# Modelled changes to an antibody against the Eaf protein of a Salmonella phage

The target, Eaf protein (residues written without a prefix): MSNIDKLNDHELVDLKRDIERELKRRAEGPKITTYYVVSCITDAQHFTDMDCALRCLKRVTEDLMEWVAESPENRDYVNRCTGIVGAKLQVEEMNLDHFNMCVAEKYFDDICYPPETAQ

The starting antibody Fv (heavy chain H: and light chain L:, each numbered sequentially): VH: QVQLVQSGAEVKKPGASVKVSCKAFGYTFTDYPIHWVRQAPGQGLEWVGWINPYSGNTNYAQKFQGRVTMTRDTSISTAYMELSRLRSDDTAVYYCARKLYYFTGLAIWGQGTMVTVSS VL: DIQMTQSPSSVSASVGDRVTIACRASESISKSLNWYQQRPGKAPQLLIYAASILQSGVPSRFSGSGSGTDFTLTINSLQPEDFATYYCQQDYSRRWTFGGGTKLEIK

A model of the two together, with the target as the first chain:
Amino acid sequence: MSNIDKLNDHELVDLKRDIERELKRRAEGPKITTYYVVSCITDAQHFTDMDCALRCLKRVTEDLMEWVAESPENRDYVNRCTGIVGAKLQVEEMNLDHFNMCVAEKYFDDICYPPETAQ
Amino acid sequence: QVQLVQSGAEVKKPGASVKVSCKAFGYTFTDYPIHWVRQAPGQGLEWVGWINPYSGNTNYAQKFQGRVTMTRDTSISTAYMELSRLRSDDTAVYYCARKLYYFTGLAIWGQGTMVTVSS
Amino acid sequence: DIQMTQSPSSVSASVGDRVTIACRASESISKSLNWYQQRPGKAPQLLIYAASILQSGVPSRFSGSGSGTDFTLTINSLQPEDFATYYCQQDYSRRWTFGGGTKLEIK
Repeated sequence: MSNIDKLNDHELVDLKRDIERELKRRAEGPKITTYYVVSCITDAQHFTDMDCALRCLKRVTEDLMEWVAESPENRDYVNRCTGIVGAKLQVEEMNLDHFNMCVAEKYFDDICYPPETAQ
Repeated sequence: QVQLVQSGAEVKKPGASVKVSCKAFGYTFTDYPIHWVRQAPGQGLEWVGWINPYSGNTNYAQKFQGRVTMTRDTSISTAYMELSRLRSDDTAVYYCARKLYYFTGLAIWGQGTMVTVSS
Repeated sequence: DIQMTQSPSSVSASVGDRVTIACRASESISKSLNWYQQRPGKAPQLLIYAASILQSGVPSRFSGSGSGTDFTLTINSLQPEDFATYYCQQDYSRRWTFGGGTKLEIK
């Protein structure tokens, strides 16, 4: 005896929708958000906005170019390093609850690199 | 070249406020945060906080939350630190400083401003 | 906040000596550790950043090492101008902290 045989068509449609919603929820897992990290040498800055991160990357790259040109010792440091020394942008993930805590704690640097005023 | 020049010495009574200025020369003022560091007579260095001159965003050491306000005037390339409800143990030399590159430590220092709090 | 502990608090040494100053962080700060020199009556001067990179113009007799929680500043062949107070400082967290300082005195 199947309980499905006793459902009317409306009840079957509702059950199908509920099953599909639950399967989708299981497949998606916890809500994930992305953020951006710009790093150079030991400095790392974190952003929620890619355009802010790109403006940071530009500035940090300009600094690195000046630093490398400053002395042979700085150039030699870059040449000897086996880790990440140059300026780099990475995309990272965290769950939404952790992201909201990071926002409240001012972890992200977005307002440090606002867009320039349009001409 | 790159230089930070601070306002002159101050003598204050307990309960008053003091506002120290730091004028930047030789670079684009809005490109680098200004940090404030203090040193009581015969004591070590103590980080007070920093301001991003472009956005006005600040971050303060926990000890100074609620008593310190950092501001800036971009039209005259000047940062300010105001400390309120002064106590005798706020007697110190107050320095402004900045990084030379984003990934260095504090390479550029102002000359310091002596703030004396006495009754 | 991350606590920075320096040792010793003071050291007496002679010109030509090798001196080592230690700095310990209360939690890992990777290599985000700076060293400063301060002569009496002067503003601090940056010596070393990123644990081991010498600031421009700093003599090669200064060196830094360490990662994680334990860091050292070494001065080889001490010179008269090296008698000063030395501070470590972490810039790993959003709230920076300095060590208590190490005073280097002439013997």

All structures and effects on binding described here come from computer prediction, not from laboratory measurement.

1. Put simply, H:Y102->W is predicted to make the binder stick to the target more tightly. In CDR-H3, the tyrosine lies against R59, V60 and Y113 and hydrogen-bonds to R59. Tryptophan gives up R59 but keeps V60 and the backbone hydrogen bond to D63. It also reaches S39, C40, D43, A44 and C56 and hydrogen-bonds to Q45 and Y113. The larger ring probably fills this partly polar pocket more completely. This variant becomes the template, the best design so far, on which the next change is made.

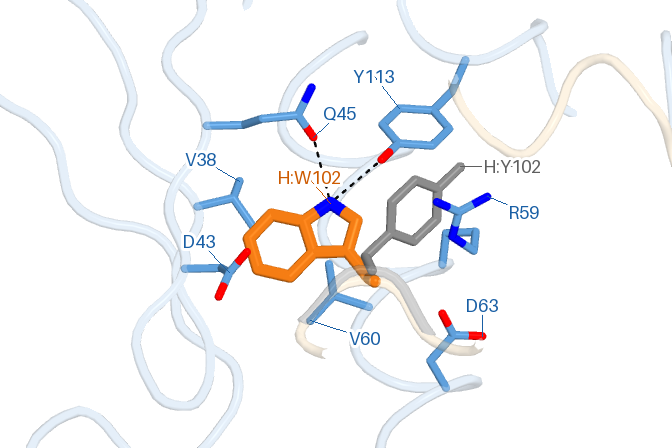
H:Y102->W beside D43, Q45, R59, V60 and Y113, with the old side chain gray, the new one orange and target residues blue. Each close-up shows one of several predicted models, with close polar atoms joined by dashes; a bond that most other predictions lack is treated as absent in the text.

2. With H:Y54->F and H:W102->H together, the modelled grip on the target loosens. In CDR-H2, phenylalanine keeps the tyrosine's contacts with I111, C112 and P114. Histidine hydrogen-bonds to D63 and Y113 and rests on R59 and V60, but no longer reaches S39, C40, D43, A44, Q45 or C56. The emptier pocket is the likelier cause, although the changes are not tested separately. Neither is kept.

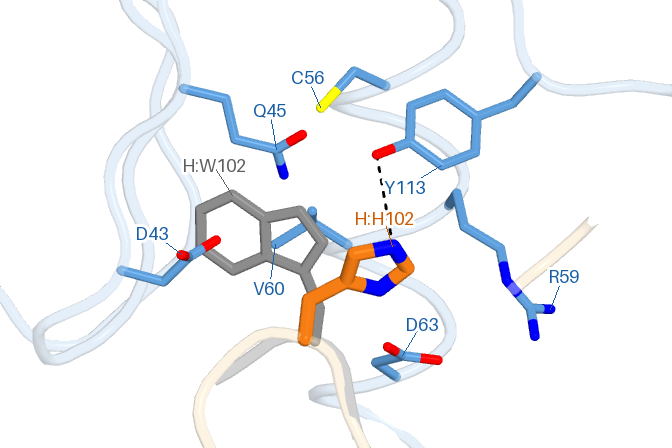
H:W102->H with target residues D43, Q45, C56, R59, V60, D63 and Y113.

3. Benchmarked against the template, the variant with H:Y101->Q and H:F103->A ranks far lower for predicted binding. In the template, H:Y101 lies along the helix bearing D63, E66 and W67, while H:F103 nestles among C40, I41, D43, D63, L64 and W67. The variant cannot be placed reliably on the target, so its contacts are unknown. Removing both rings plausibly strips away much of the nonpolar core of the interface. The template stands.

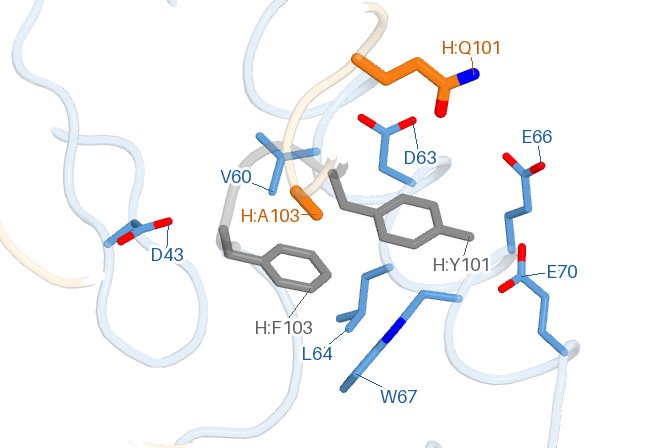
H:Y101->Q and H:F103->A with target residues D63, L64, E66, W67 and E70.

4. The binder bearing H:L100->K slightly outperforms the template in predicted binding. The leucine, in CDR-H3, has no lasting contact with the target, whereas lysine forms a salt bridge with E70. Reaching this helix residue may help a little, though the charge itself need not be the reason. The change is carried forward.

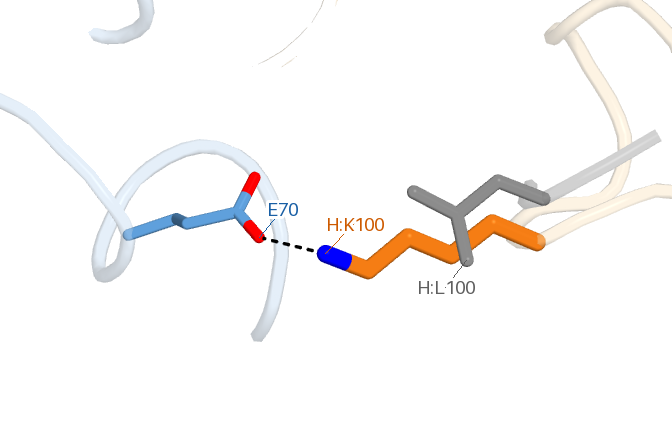
H:L100->K with target residue E70.

5. Swapping in L:S32->T is expected to leave an about equally good binder. The CDR-L1 serine only grazes T42, and threonine, with its extra methyl group, settles against it. Heavy-chain contacts also appear with I111, C112 and Y113, but these additions bring no clear benefit. Serine stays.

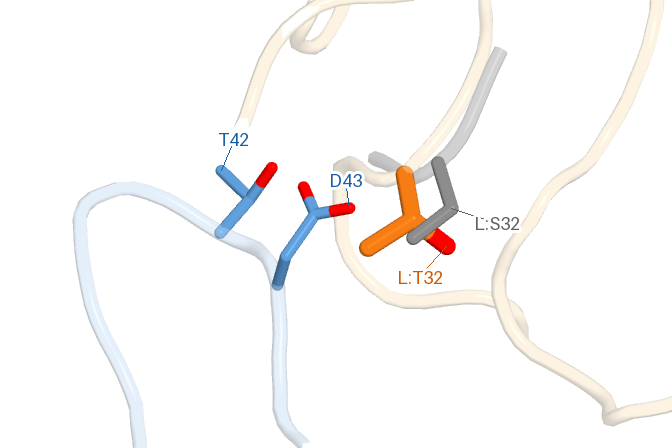
L:S32->T with target residues T42 and D43.

6. With L:S56->H, the binder is predicted to stick to the target much as before. In CDR-L2, histidine leans on E70, which serine scarcely reaches. Elsewhere, H:N52 gains a hydrogen bond to the C112 backbone and L:R94 meets K106. Contact with a flexible glutamate may be worth little, and the change is not adopted.

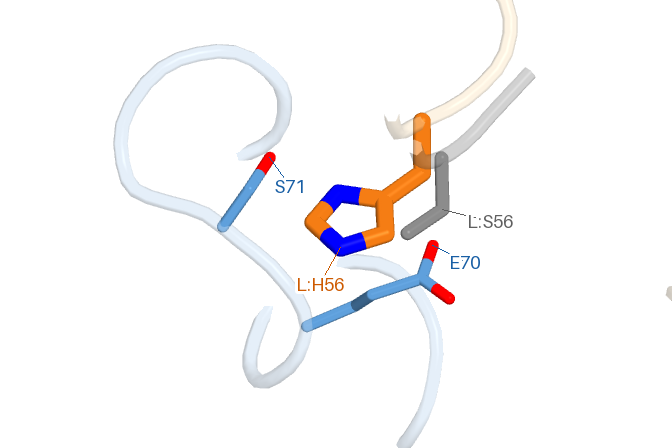
L:S56->H with target residues E70 and S71.

7. The computed grip of the H:W102->Y variant loosens. The restored tyrosine touches Q45, R59 and V60 and keeps the backbone bond to D63. It loses S39, C40, D43, A44 and C56, along with the hydrogen bonds to Q45 and Y113. New bonds from H:N52 to D109 and from H:Y54 to R55 apparently do not compensate. This reversal supports the pocket-filling explanation of step 1, and tryptophan remains.

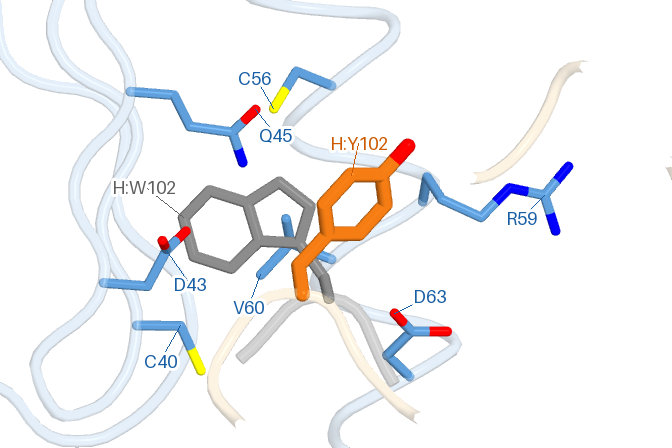
H:W102->Y with target residues C40, D43, Q45, C56, R59 and V60.

8. Set against the template, the H:K100->F variant ranks about equally for predicted binding. The salt bridge with E70 disappears, and phenylalanine merely brushes that residue. The bridge therefore seems to contribute little, perhaps because charged groups must shed water in order to pair. The template keeps lysine.

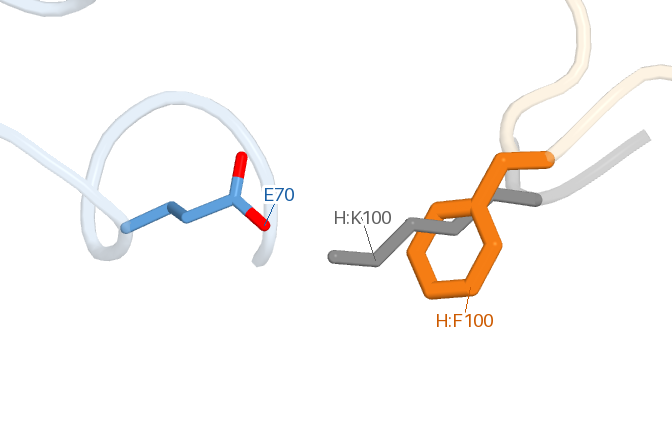
H:K100->F with target residue E70.

9. The binder bearing H:P33->D and H:Y54->I outperforms the template in modelled binding. Neither proline nor aspartate at H:33, in CDR-H1, holds a stable contact with the target. At H:54, tyrosine touches C112 and P114, while isoleucine touches only P114. These contacts do not explain the gain, and neither change can be credited alone. Both enter the template.

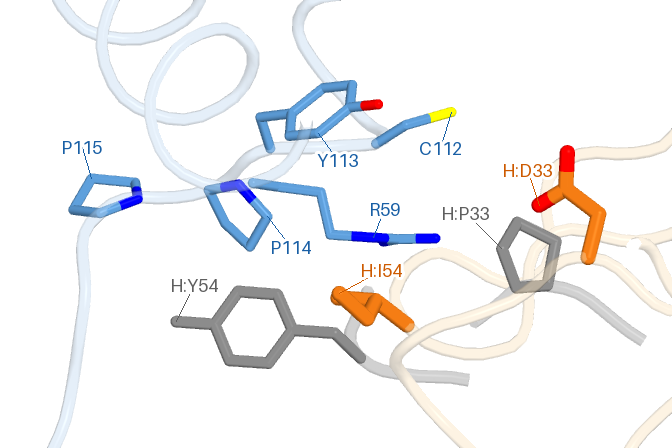
H:P33->D and H:Y54->I with target residues R59, C112, Y113 and P114.

10. Swapping in H:S55->T and L:A50->S is predicted to leave a far weaker binder. In the template, H:S55 sits against I111 and L:A50 against T42. The variant yields no dependable bound structure. Added bulk beside I111 or a poorly accommodated hydroxyl beside T42 could be responsible, but both ideas are conjecture. The changes are dropped.

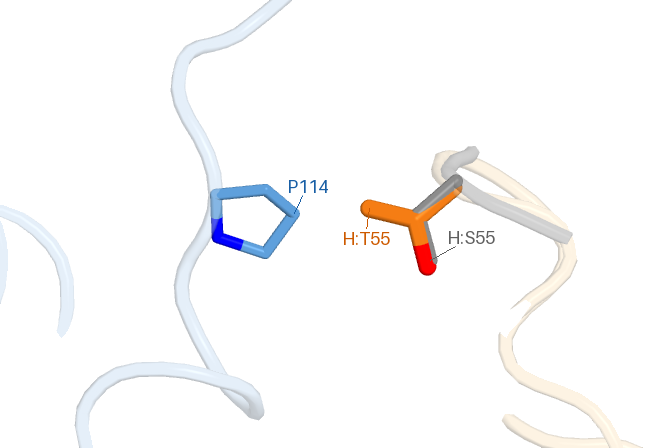
H:S55->T with target residue P114, the old binder superimposed on the new pose.

11. In short, L:I53->L makes the modelled binder stick less tightly. Both side chains, in CDR-L2, meet the hydrophobic patch of I41, W67 and Y77, and the only contact lost is elsewhere, between H:N57 and I111. The local contacts thus offer no explanation, although isoleucine's branch near the backbone may suit the patch better. Isoleucine is retained.

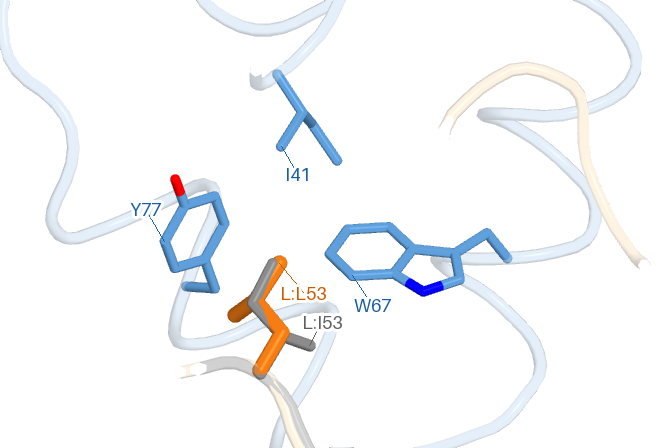
L:I53->L with target residues I41, W67 and Y77.

12. With L:Y49->M and L:A50->H, the predicted grip neither tightens nor loosens appreciably. Methionine replaces the framework tyrosine's hydrogen bond to W67 with packing against that residue. Histidine keeps alanine's contact with T42, extends to I41 and hydrogen-bonds to Y77. Meanwhile H:I54 gains C112, but H:Y32 loses its packing with R59, H:N57 with I111 and H:F103 with D43. Gains and losses may cancel, and the template is unchanged.

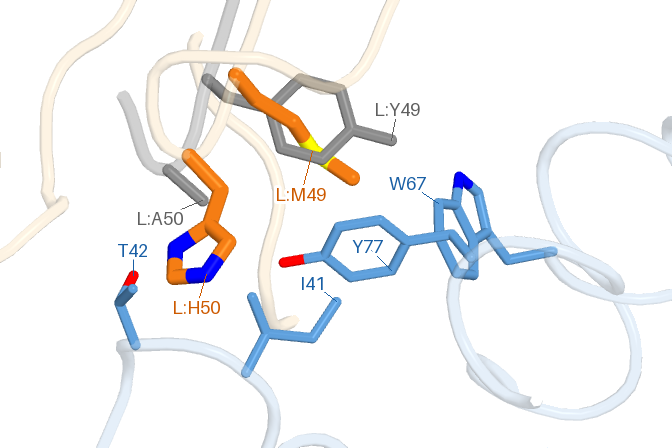
L:Y49->M and L:A50->H with target residues I41, T42, W67 and Y77.

13. Compared with the template, the H:W102->R variant ranks lower for computed binding. Arginine preserves the hydrogen bonds to Q45 and Y113 and forms a salt bridge with D43, but H:K99 loses its own bridge to that aspartate. The new positive charge also lies near R59, and tryptophan's contacts with C40, C56 and V60 vanish, as does the backbone bond to D63. Polar partners alone seem unable to replace the broad ring. The change is rejected.

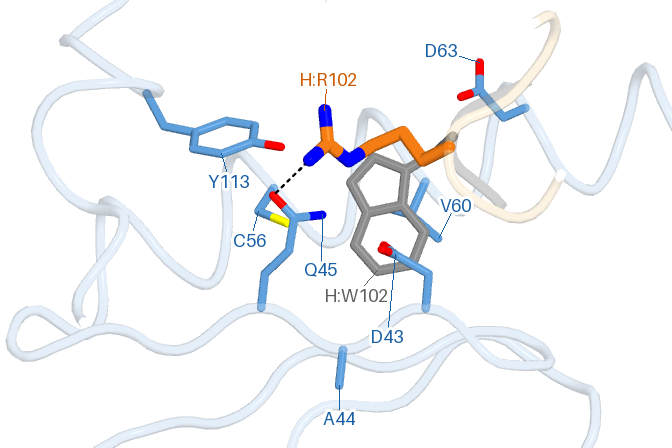
H:W102->R with target residues D43, Q45, C56, V60 and Y113.

14. The binder bearing H:N57->V and H:F103->R falls far below the template in predicted binding. Beforehand, H:N57 rests on I111 and H:F103 occupies the site lined by C40, I41, L64 and W67. Afterward, no trustworthy arrangement of the complex emerges. Burying a charge among these nonpolar residues is probably costly, even with D43 and D63 nearby. That reading agrees with step 3, although neither step changes H:F103 alone. The template stands.

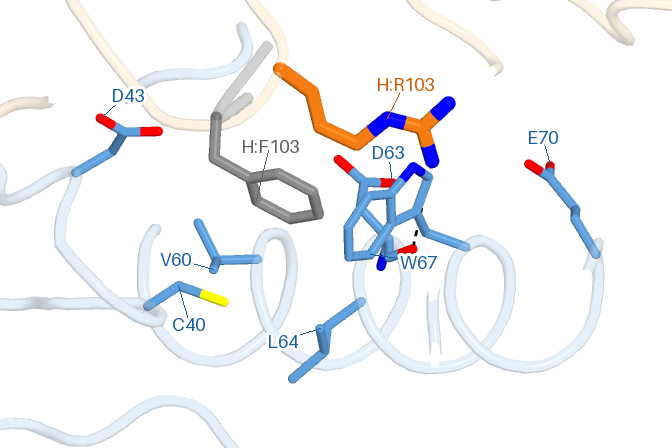
H:F103->R with target residues C40, D43, D63, L64 and W67.

15. Swapping in H:W102->Y, now on the template containing H:D33 and H:I54, is expected to leave a far weaker binder. Tyrosine contacts D43, V60 and D63 and hydrogen-bonds to Q45, but lacks tryptophan's reach to S39, C40, A44, C56 and Y113. CDR-H2 contacts also shift: H:I54 trades P114 for T117, and H:S55 exchanges packing against I111 for a hydrogen bond to its backbone. The penalty is larger than in step 7, which suggests that the cost of a change depends on the surrounding sequence. Tryptophan stays.

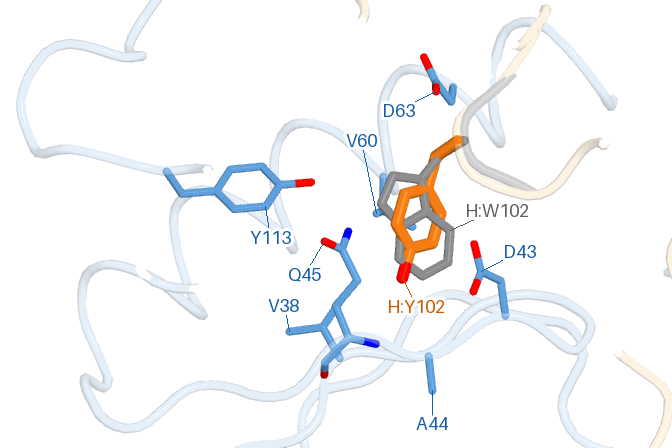
H:W102->Y with target residues D43, A44, Q45, V60, D63 and Y113.

The best design overall is the template from step 9, which carries H:P33->D, H:Y54->I, H:L100->K and H:Y102->W. It is predicted to bind far better than the starting design, and its interface is modelled with moderate confidence.

Final sequence: VH: QVQLVQSGAEVKKPGASVKVSCKAFGYTFTDYDIHWVRQAPGQGLEWVGWINPISGNTNYAQKFQGRVTMTRDTSISTAYMELSRLRSDDTAVYYCARKKYWFTGLAIWGQGTMVTVSS VL: DIQMTQSPSSVSASVGDRVTIACRASESISKSLNWYQQRPGKAPQLLIYAASILQSGVPSRFSGSGSGTDFTLTINSLQPEDFATYYCQQDYSRRWTFGGGTKLEIK

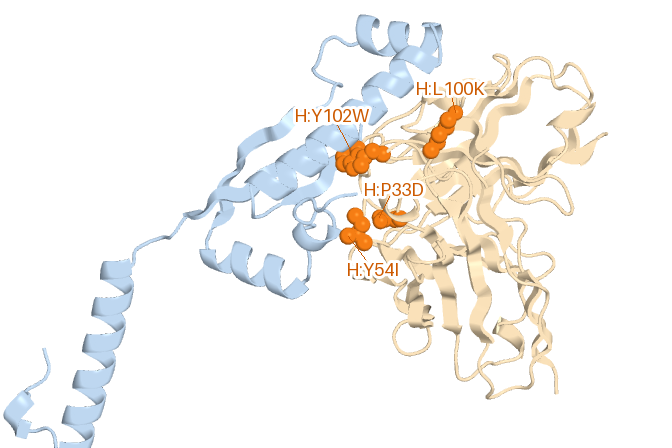
The final complex, with the target pale blue, the binder pale orange and side chains that differ from the start as orange spheres.

Against this target, the predictions favor an aromatic CDR-H3 core. The clearest preference is for tryptophan at H:102, which spans the pocket around C40, C56 and V60 while hydrogen-bonding to Q45 and Y113. Tyrosine and arginine fare worse there, as does a paired change that includes histidine. The flanking rings of H:Y101 and H:F103 cover the helix around D63 and W67 and appear worth preserving, though that evidence comes only from paired changes.

Around the core, H:K99 pairs with D43 and H:K100 with E70, although phenylalanine serves about as well at H:100. The predictions prefer isoleucine to leucine at L:53, against I41, W67 and Y77, and favor H:D33 with H:I54 as a pair. Extra contacts from L:32, L:56 or the L:49 and L:50 pair bring no clear predicted gain. The changes to avoid are those that shrink the core rings or replace them with charged side chains, and the combination of H:S55->T with L:A50->S.